The site on this virion structural protein, from an unclassified Caudoviricetes phage, poses a mixed chemical problem. Lysine and arginine lie among valines on a set of strands and loops, beside a helix bearing a tryptophan and several polar groups. A binder has to cover nonpolar surface without leaving charges or backbone groups unpaired.

Target: MSLAGAILISTTIVSGIYAGGSSETTTKMESIDSCWKAVGAIQDTTAANGTKVKVVRTQAGVVLEYEFDNKNIRREMSCVSM

Starting antibody Fv: VH: QVQLQESGPGLVAPSQSLSITCTVSGFSLTSVFINWVRQPPGKGLEWLGMIGGSGRTDYNSALKSRLSISKDNSKSQVFLKMNSLHTDDTARYYCARIDGYFIDYWGQGTTVTVSS VL: DIVLTQSPASLSASVGETVTITCRASGNIGYNLAWYQQKQGKSPQLLVYYADDLADGVPSRFSGSGSGTQYSLKINSLQPDDFGSYYCQHNNIFTATFGGGTKLEIK

The predicted pose of the binder on its target:
């Protein structure tokens, strides 16, 4: 049984004609399973309006790549047990 | 150049275990996912499971109680084991690589017949 | 878990015709769908990824389309070499799943 909670680490990289940017957020989650469910929900929400979302499984987690408002978005997500 | 080659036992009796080895070349097992897929004669493709660069495994939920996937990075080998075989497990077994997106390379497959 | 339902299960068409094969997902899969071609006696080969991106070396007479739960593979101007089986596939974070396949026979 998993005892500890987890941390959702999300890094968003935005690129375009102007200067690019990145941000990182961390979110405490009740468990590793709930963390991966949240990753799935973010994928679904991002795609909900018909946005084409490229999904890549990586060793660390999941990467979403898509275009929004004429910008290229790369969102890298992983779940780390506490 | 990327290559995957399956090697298996050919004929196996029911209730026994199946072991298949996938030997890869042209890439490192630490950076990709290796998938196992089978195809019964005259039927479609069925995903069995995968193993990632870190050693994380994921399995087809209907089969996972009988499946085990492992690897040896230094030998460039991935192993599929399936227990408690039935004649319905007769199929061609493939290993296949995912490098980020979808399966980009398949092995030639090896046929396993489960018969008395 | 997502279930993919392909139709038709088989079809026959003449060289030069255009055919469309469909793949329906049990839930929204966000373009995360690939198409594979398997010629008789051979391993599958990737044709289309992310619903509508052609793999390298695939002739432009192949095209993918769709969104949400409904996806299609279209083959324009069928050639004899297009004979075989076609499979759709979806990946999620943890698993993959294949459609049941479509056997294409050229008359």

Numbering is sequential along each chain; binder residues carry VH or VL, and unprefixed residues are the target's. Every structure and effect on binding described here was computed, not measured.

At the start, VL Asp52 and VL Asp53 paired with Lys52, the latter also with Lys54. VH Phe33, VH Met50 and the third VL loop gathered around Arg57, while VL Phe94 rested against Trp36.

## Round 1: VH 33, VL 53 and 93

VH Phe33Glu/VL Asp53Arg/VL Ile93Thr reduced predicted binding. The variant could not be placed reliably on the target, so only the old contacts offer clues. The replacements removed a ring from Arg57 and Thr58, reversed a charge facing the lysines, and put a polar group where isoleucine had covered Val39 and Val62.

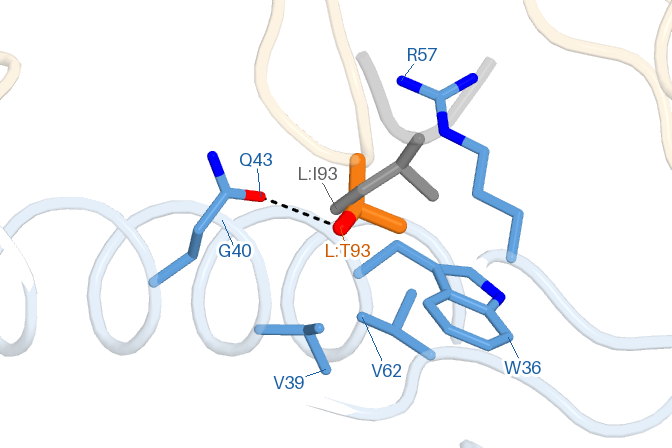
VL Ile93Thr, with the old side chain gray, the new one orange, and target residues including Val39, Arg57 and Val62 blue. Only one of the repeated predictions is pictured each time, with dashes for its possible hydrogen bonds; a bond that most other predictions lack is treated as absent in the text.

## Round 2: VH 52, 53 and 56

VH Gly52Ile/VH Gly53Ser/VH Arg56Tyr scored far above the start and became the best design so far. These positions had scarcely reached the target. Now, in a shifted pose, VH Ile52 and VH Tyr56 lay against Trp36, the tyrosine hydrogen-bonded to Asp33, and VH Ser53 bonded to the Thr58 backbone. Covering the indole plausibly helped, though no single replacement can be credited.

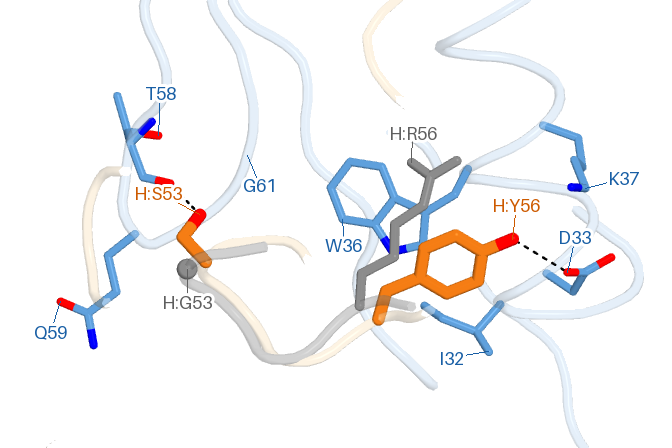
VH Arg56Tyr and VH Gly53Ser near Asp33, Trp36, Thr58 and Gln59, with the old binder laid onto the new pose.

## Round 3: VH 101, VL 50

With VH Tyr101Ile/VL Tyr50Leu, predicted binding was reduced. The aliphatic side chains still touched Val55 and Lys52, respectively, but could not reproduce the tyrosines' hydrogen bonds to Gln43 and the Val53 backbone, which may explain the cost.

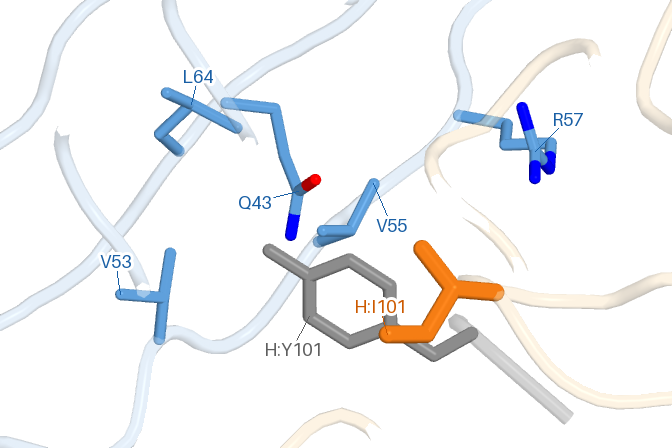
VH Tyr101Ile beside Gln43, Val55 and Arg57.

## Round 4: VH 33, VL 91

VH Phe33Trp/VL Asn91Asp improved predicted binding and was carried forward. The indole kept the phenylalanine's contacts with Arg57 and Val62 and added a hydrogen bond to the Thr58 backbone, something a phenyl ring cannot offer. Where VL Asn91 had only grazed Arg57, the aspartate formed a salt bridge. Either change could account for the gain.

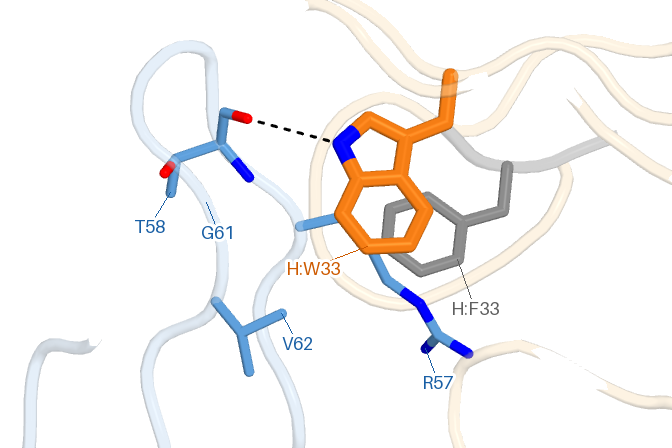
VH Phe33Trp among Arg57, Thr58, Gly61 and Val62.

## Round 5: VH 31 and 100

VH Ser31Thr/VH Gly100Ser scored below the best design so far. VH 31 remained at the margin near Gln59, and VH 100 kept its main-chain hydrogen bond with the Arg57 backbone. Neighbouring VH Tyr101 lost its packing against Glu65, but otherwise the contacts explain little.

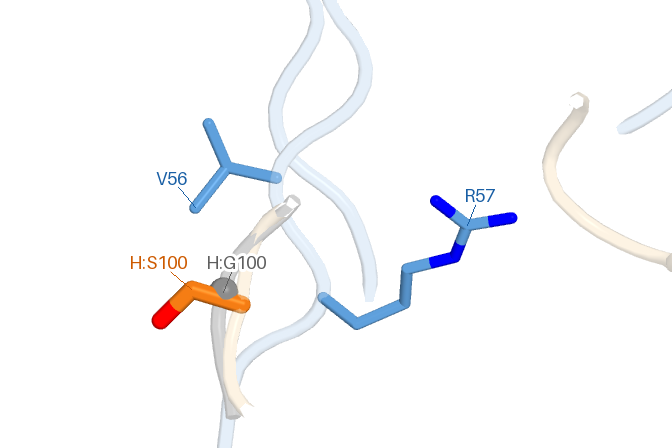
VH Gly100Ser next to Val56 and Arg57.

## Round 6: VH 58, VL 50

VH Asp58Phe/VL Tyr50Met was expected to enhance affinity, and both replacements were kept. The aspartate by then had no stable partner, whereas phenylalanine joined the nonpolar group around Trp36. Methionine gave up the tyrosine's hydrogen bond to the Val55 backbone but lay along Lys52 and Lys54, whose hydrocarbon stems suit a flexible nonpolar neighbour. Elsewhere, VL Asn32 gained a hydrogen bond to Gln43.

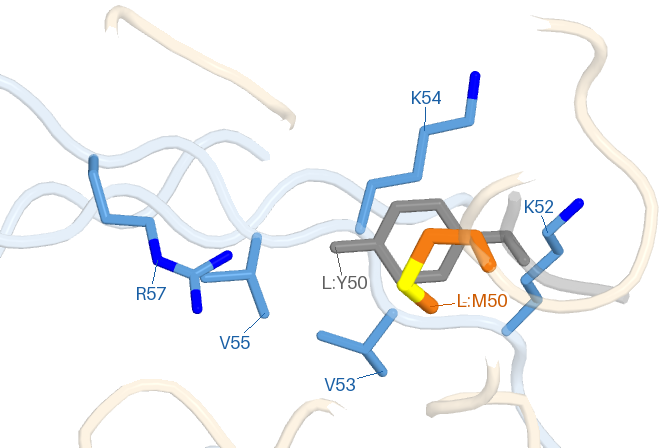
VL Tyr50Met alongside Lys52, Lys54 and Val55.

## Round 7: VH 33, VL 91

Predicted binding was greatly reduced by VH Trp33Phe/VL Asp91Glu. Phenylalanine still met Arg57 but lost Gly61, Val62 and the Thr58 backbone bond. Glutamate preserved the salt bridge, so that charge pair alone was not enough; its extra methylene may also have fitted less well.

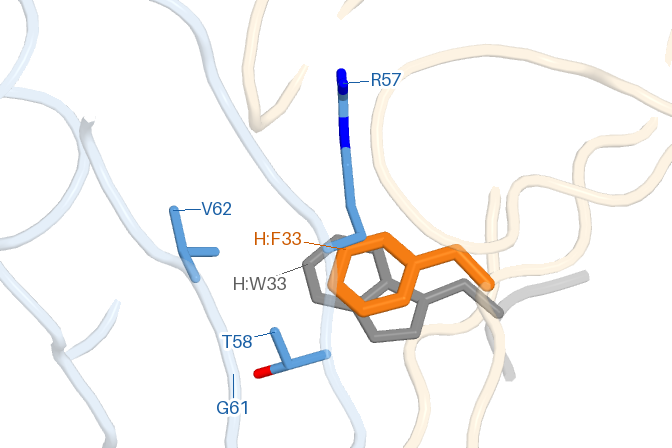
VH Trp33Phe with Arg57, Thr58, Gly61 and Val62.

## Round 8: VH 33, VL 50 and 94

VH Trp33Phe/VL Met50Tyr/VL Phe94Thr scored below the round 6 design. VH Phe33 again held only Arg57, and VL Thr94 reached Trp36 without covering Val39 and Val62 as the ring had. VL Tyr50 recovered its bond to the Val55 backbone, apparently too little to compensate.

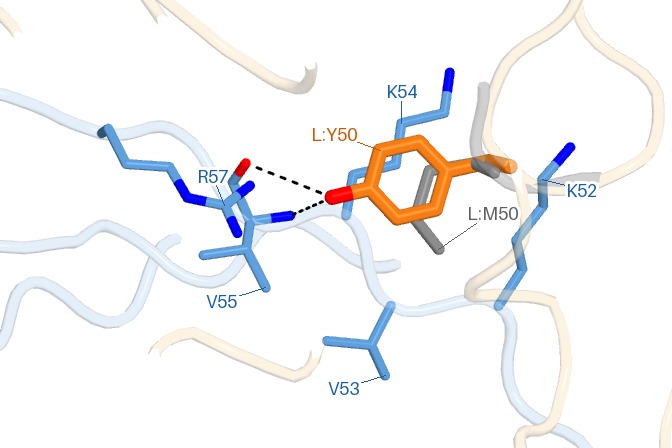
VL Met50Tyr near Lys52, Lys54 and Val55.

## Round 9: VH 100, VL 50 and 94

VH Gly100Lys/VL Met50Tyr/VL Phe94Leu was expected to reduce affinity. Lysine kept the main-chain bond with Arg57 and added contact with Val56, while tyrosine again bonded to Val55. Leucine, however, sat against Trp36 and Lys37, away from Val39 and Val62. Losing those valines, as in round 8, was one possible cause.

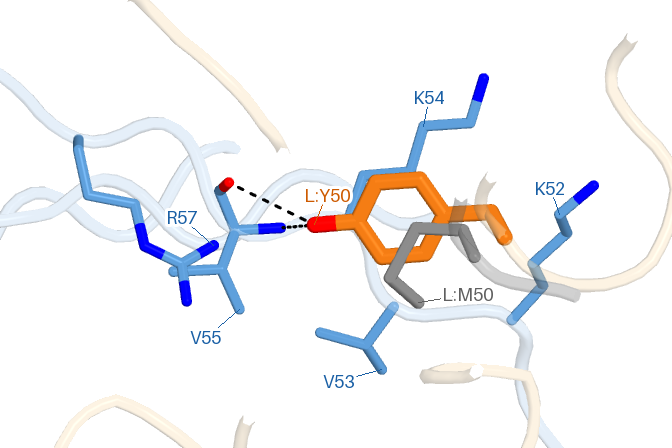
VL Met50Tyr beside Arg57 and the stretch from Lys52 to Val55.

## Round 10: VH 33 and 101

VH Trp33Leu/VH Tyr101Arg scored far below the best design so far. Of the tryptophan's partners, leucine retained only Arg57. The tyrosine had spanned Lys54, Val56 and Glu65, hydrogen-bonding to the last; arginine instead brought a positive charge close to Lys54. Repulsion probably contributed, and the salt bridge from VL Asp53 to that lysine also disappeared.

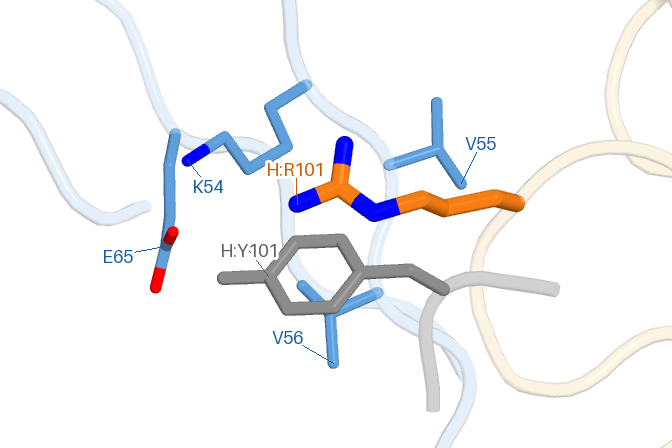
VH Tyr101Arg facing Lys54, Val56 and Glu65.

## Round 11: VH 33, VL 91

VH Trp33Phe/VL Asp91Asn, the reversal of round 4, sharply reduced predicted binding. The salt bridge to Arg57 became a hydrogen bond, and the smaller ring again let go of Thr58, Gly61 and Val62. Round 8 had carried VH Phe33 with the aspartate intact and suffered less, suggesting that VL Asp91 mattered in itself, although the other replacements there blur the comparison.

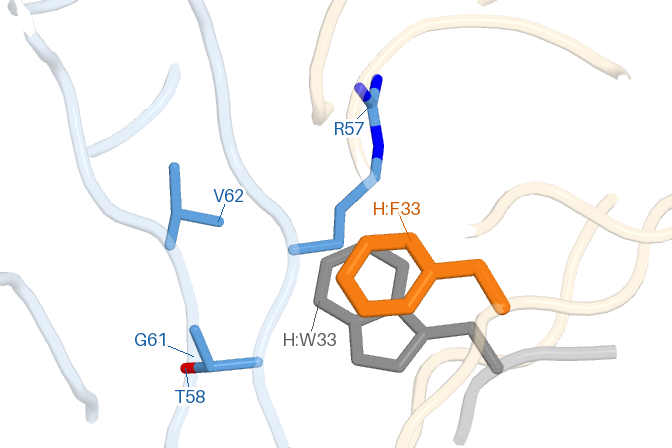
VH Trp33Phe shown with Arg57, Thr58, Gly61 and Val62.

## Round 12: VH 56, VL 32

VH Tyr56His/VL Asn32Pro left predicted binding essentially unchanged and was not adopted. Histidine kept a ring against Trp36, exchanging contact with Ile32 for a hydrogen bond to Asp33, while proline lost the bond to Gln43. Either both changes were minor or they offset each other.

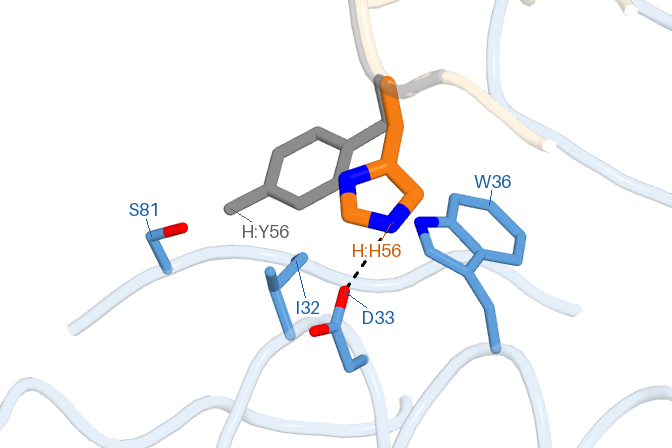
VH Tyr56His near Ile32, Asp33 and Trp36.

## Round 13: VH 100, VL 93

The pair VH Gly100Lys/VL Ile93Val scored below the best design so far. Lysine again touched Val56 and preserved the main-chain bond. The shorter valine kept Val55 and reached Val62, but lost Gln43 and the backbone hydrogen bond to Arg57. As in every variant lacking VH Gly100, VH Tyr101 no longer rested on Glu65, hinting that glycine helped position the loop.

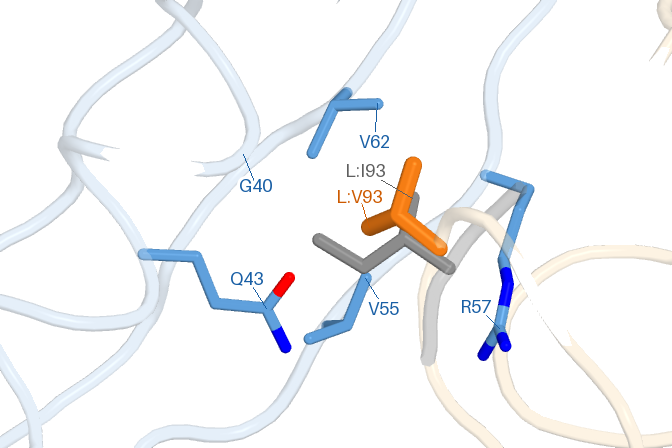
VL Ile93Val among Gln43, Val55, Arg57 and Val62.

## Round 14: VH 101, VL 53 and 93

Predicted binding was reduced with VH Tyr101Ile/VL Asp53Thr/VL Ile93Leu. VH Ile101 stayed against Lys54 but lost Val56 and Glu65, and neutral threonine forfeited the salt bridges to Lys52 and Lys54. VL Leu93 traded Val55 for Val62 and lost its backbone bond to Arg57. Any of these could have contributed.

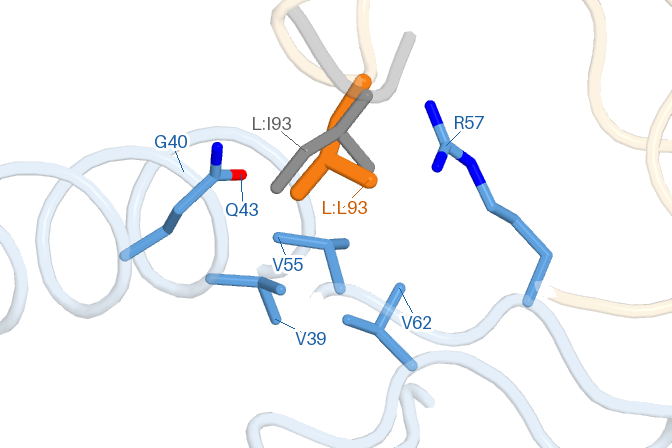
VL Ile93Leu with Val39, Gln43, Val55, Arg57 and Val62.

## Round 15: VH 56, VL 91

VH Tyr56Asp/VL Asp91Tyr was expected to reduce affinity greatly. VH Asp56 offered Trp36 a hydrogen bond in place of aromatic cover over Ile32 and Trp36. VL Tyr91 merely brushed Arg57, leaving it without its salt bridge. Both patches probably suffered.

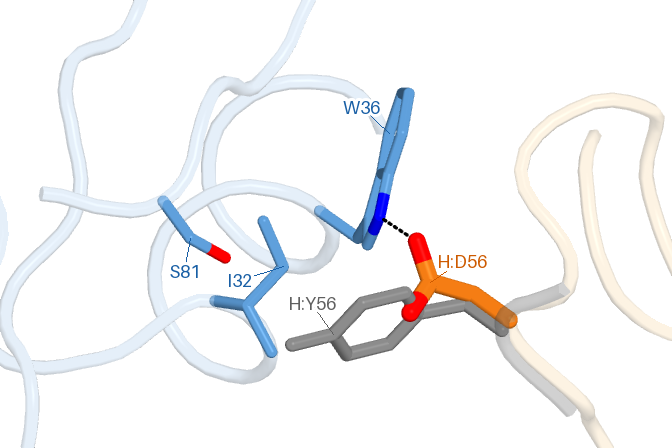
VH Tyr56Asp beside Ile32, Trp36 and Ser81.

## The best design and what the target asks for

The best design overall came from round 6 and scored far above the start, with a confidently predicted interface. It carried VH Phe33Trp/Gly52Ile/Gly53Ser/Arg56Tyr/Asp58Phe and VL Tyr50Met/Asn91Asp.

Final design: VH: QVQLQESGPGLVAPSQSLSITCTVSGFSLTSVWINWVRQPPGKGLEWLGMIISSGYTFYNSALKSRLSISKDNSKSQVFLKMNSLHTDDTARYYCARIDGYFIDYWGQGTTVTVSS VL: DIVLTQSPASLSASVGETVTITCRASGNIGYNLAWYQQKQGKSPQLLVYMADDLADGVPSRFSGSGSGTQYSLKINSLQPDDFGSYYCQHDNIFTATFGGGTKLEIK

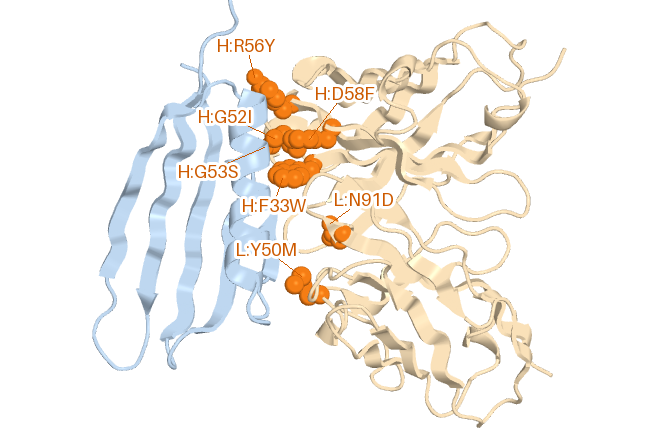
The final complex, with the target pale blue, the binder pale orange and side chains that differ from the start as orange spheres.

Since replacements always came in groups, preferences at single positions are inferences. The predictions most clearly favored enclosing Arg57 with a short acid at VL 91 and a tryptophan at VH 33, whose indole also reached the Thr58 backbone. Around Trp36 they favored nonpolar and aromatic side chains at VH 52, 56 and 58, with VL Phe94 extending to the nearby valines. For Lys52 and Lys54, the favored arrangement kept aspartates at VL 52 and 53, with VL Met50 and VH Tyr101 alongside. VH Ser53, VH Gly100 and VL Ile93 supplied hydrogen bonds along the stretch from Arg57 to Gln59.

The predictions disfavored variants that placed positive charge near the lysines, shrank VH 33, replaced the aspartate at VL 91, added a side chain at VH 100, or removed the rings at VH 101 or VL 94.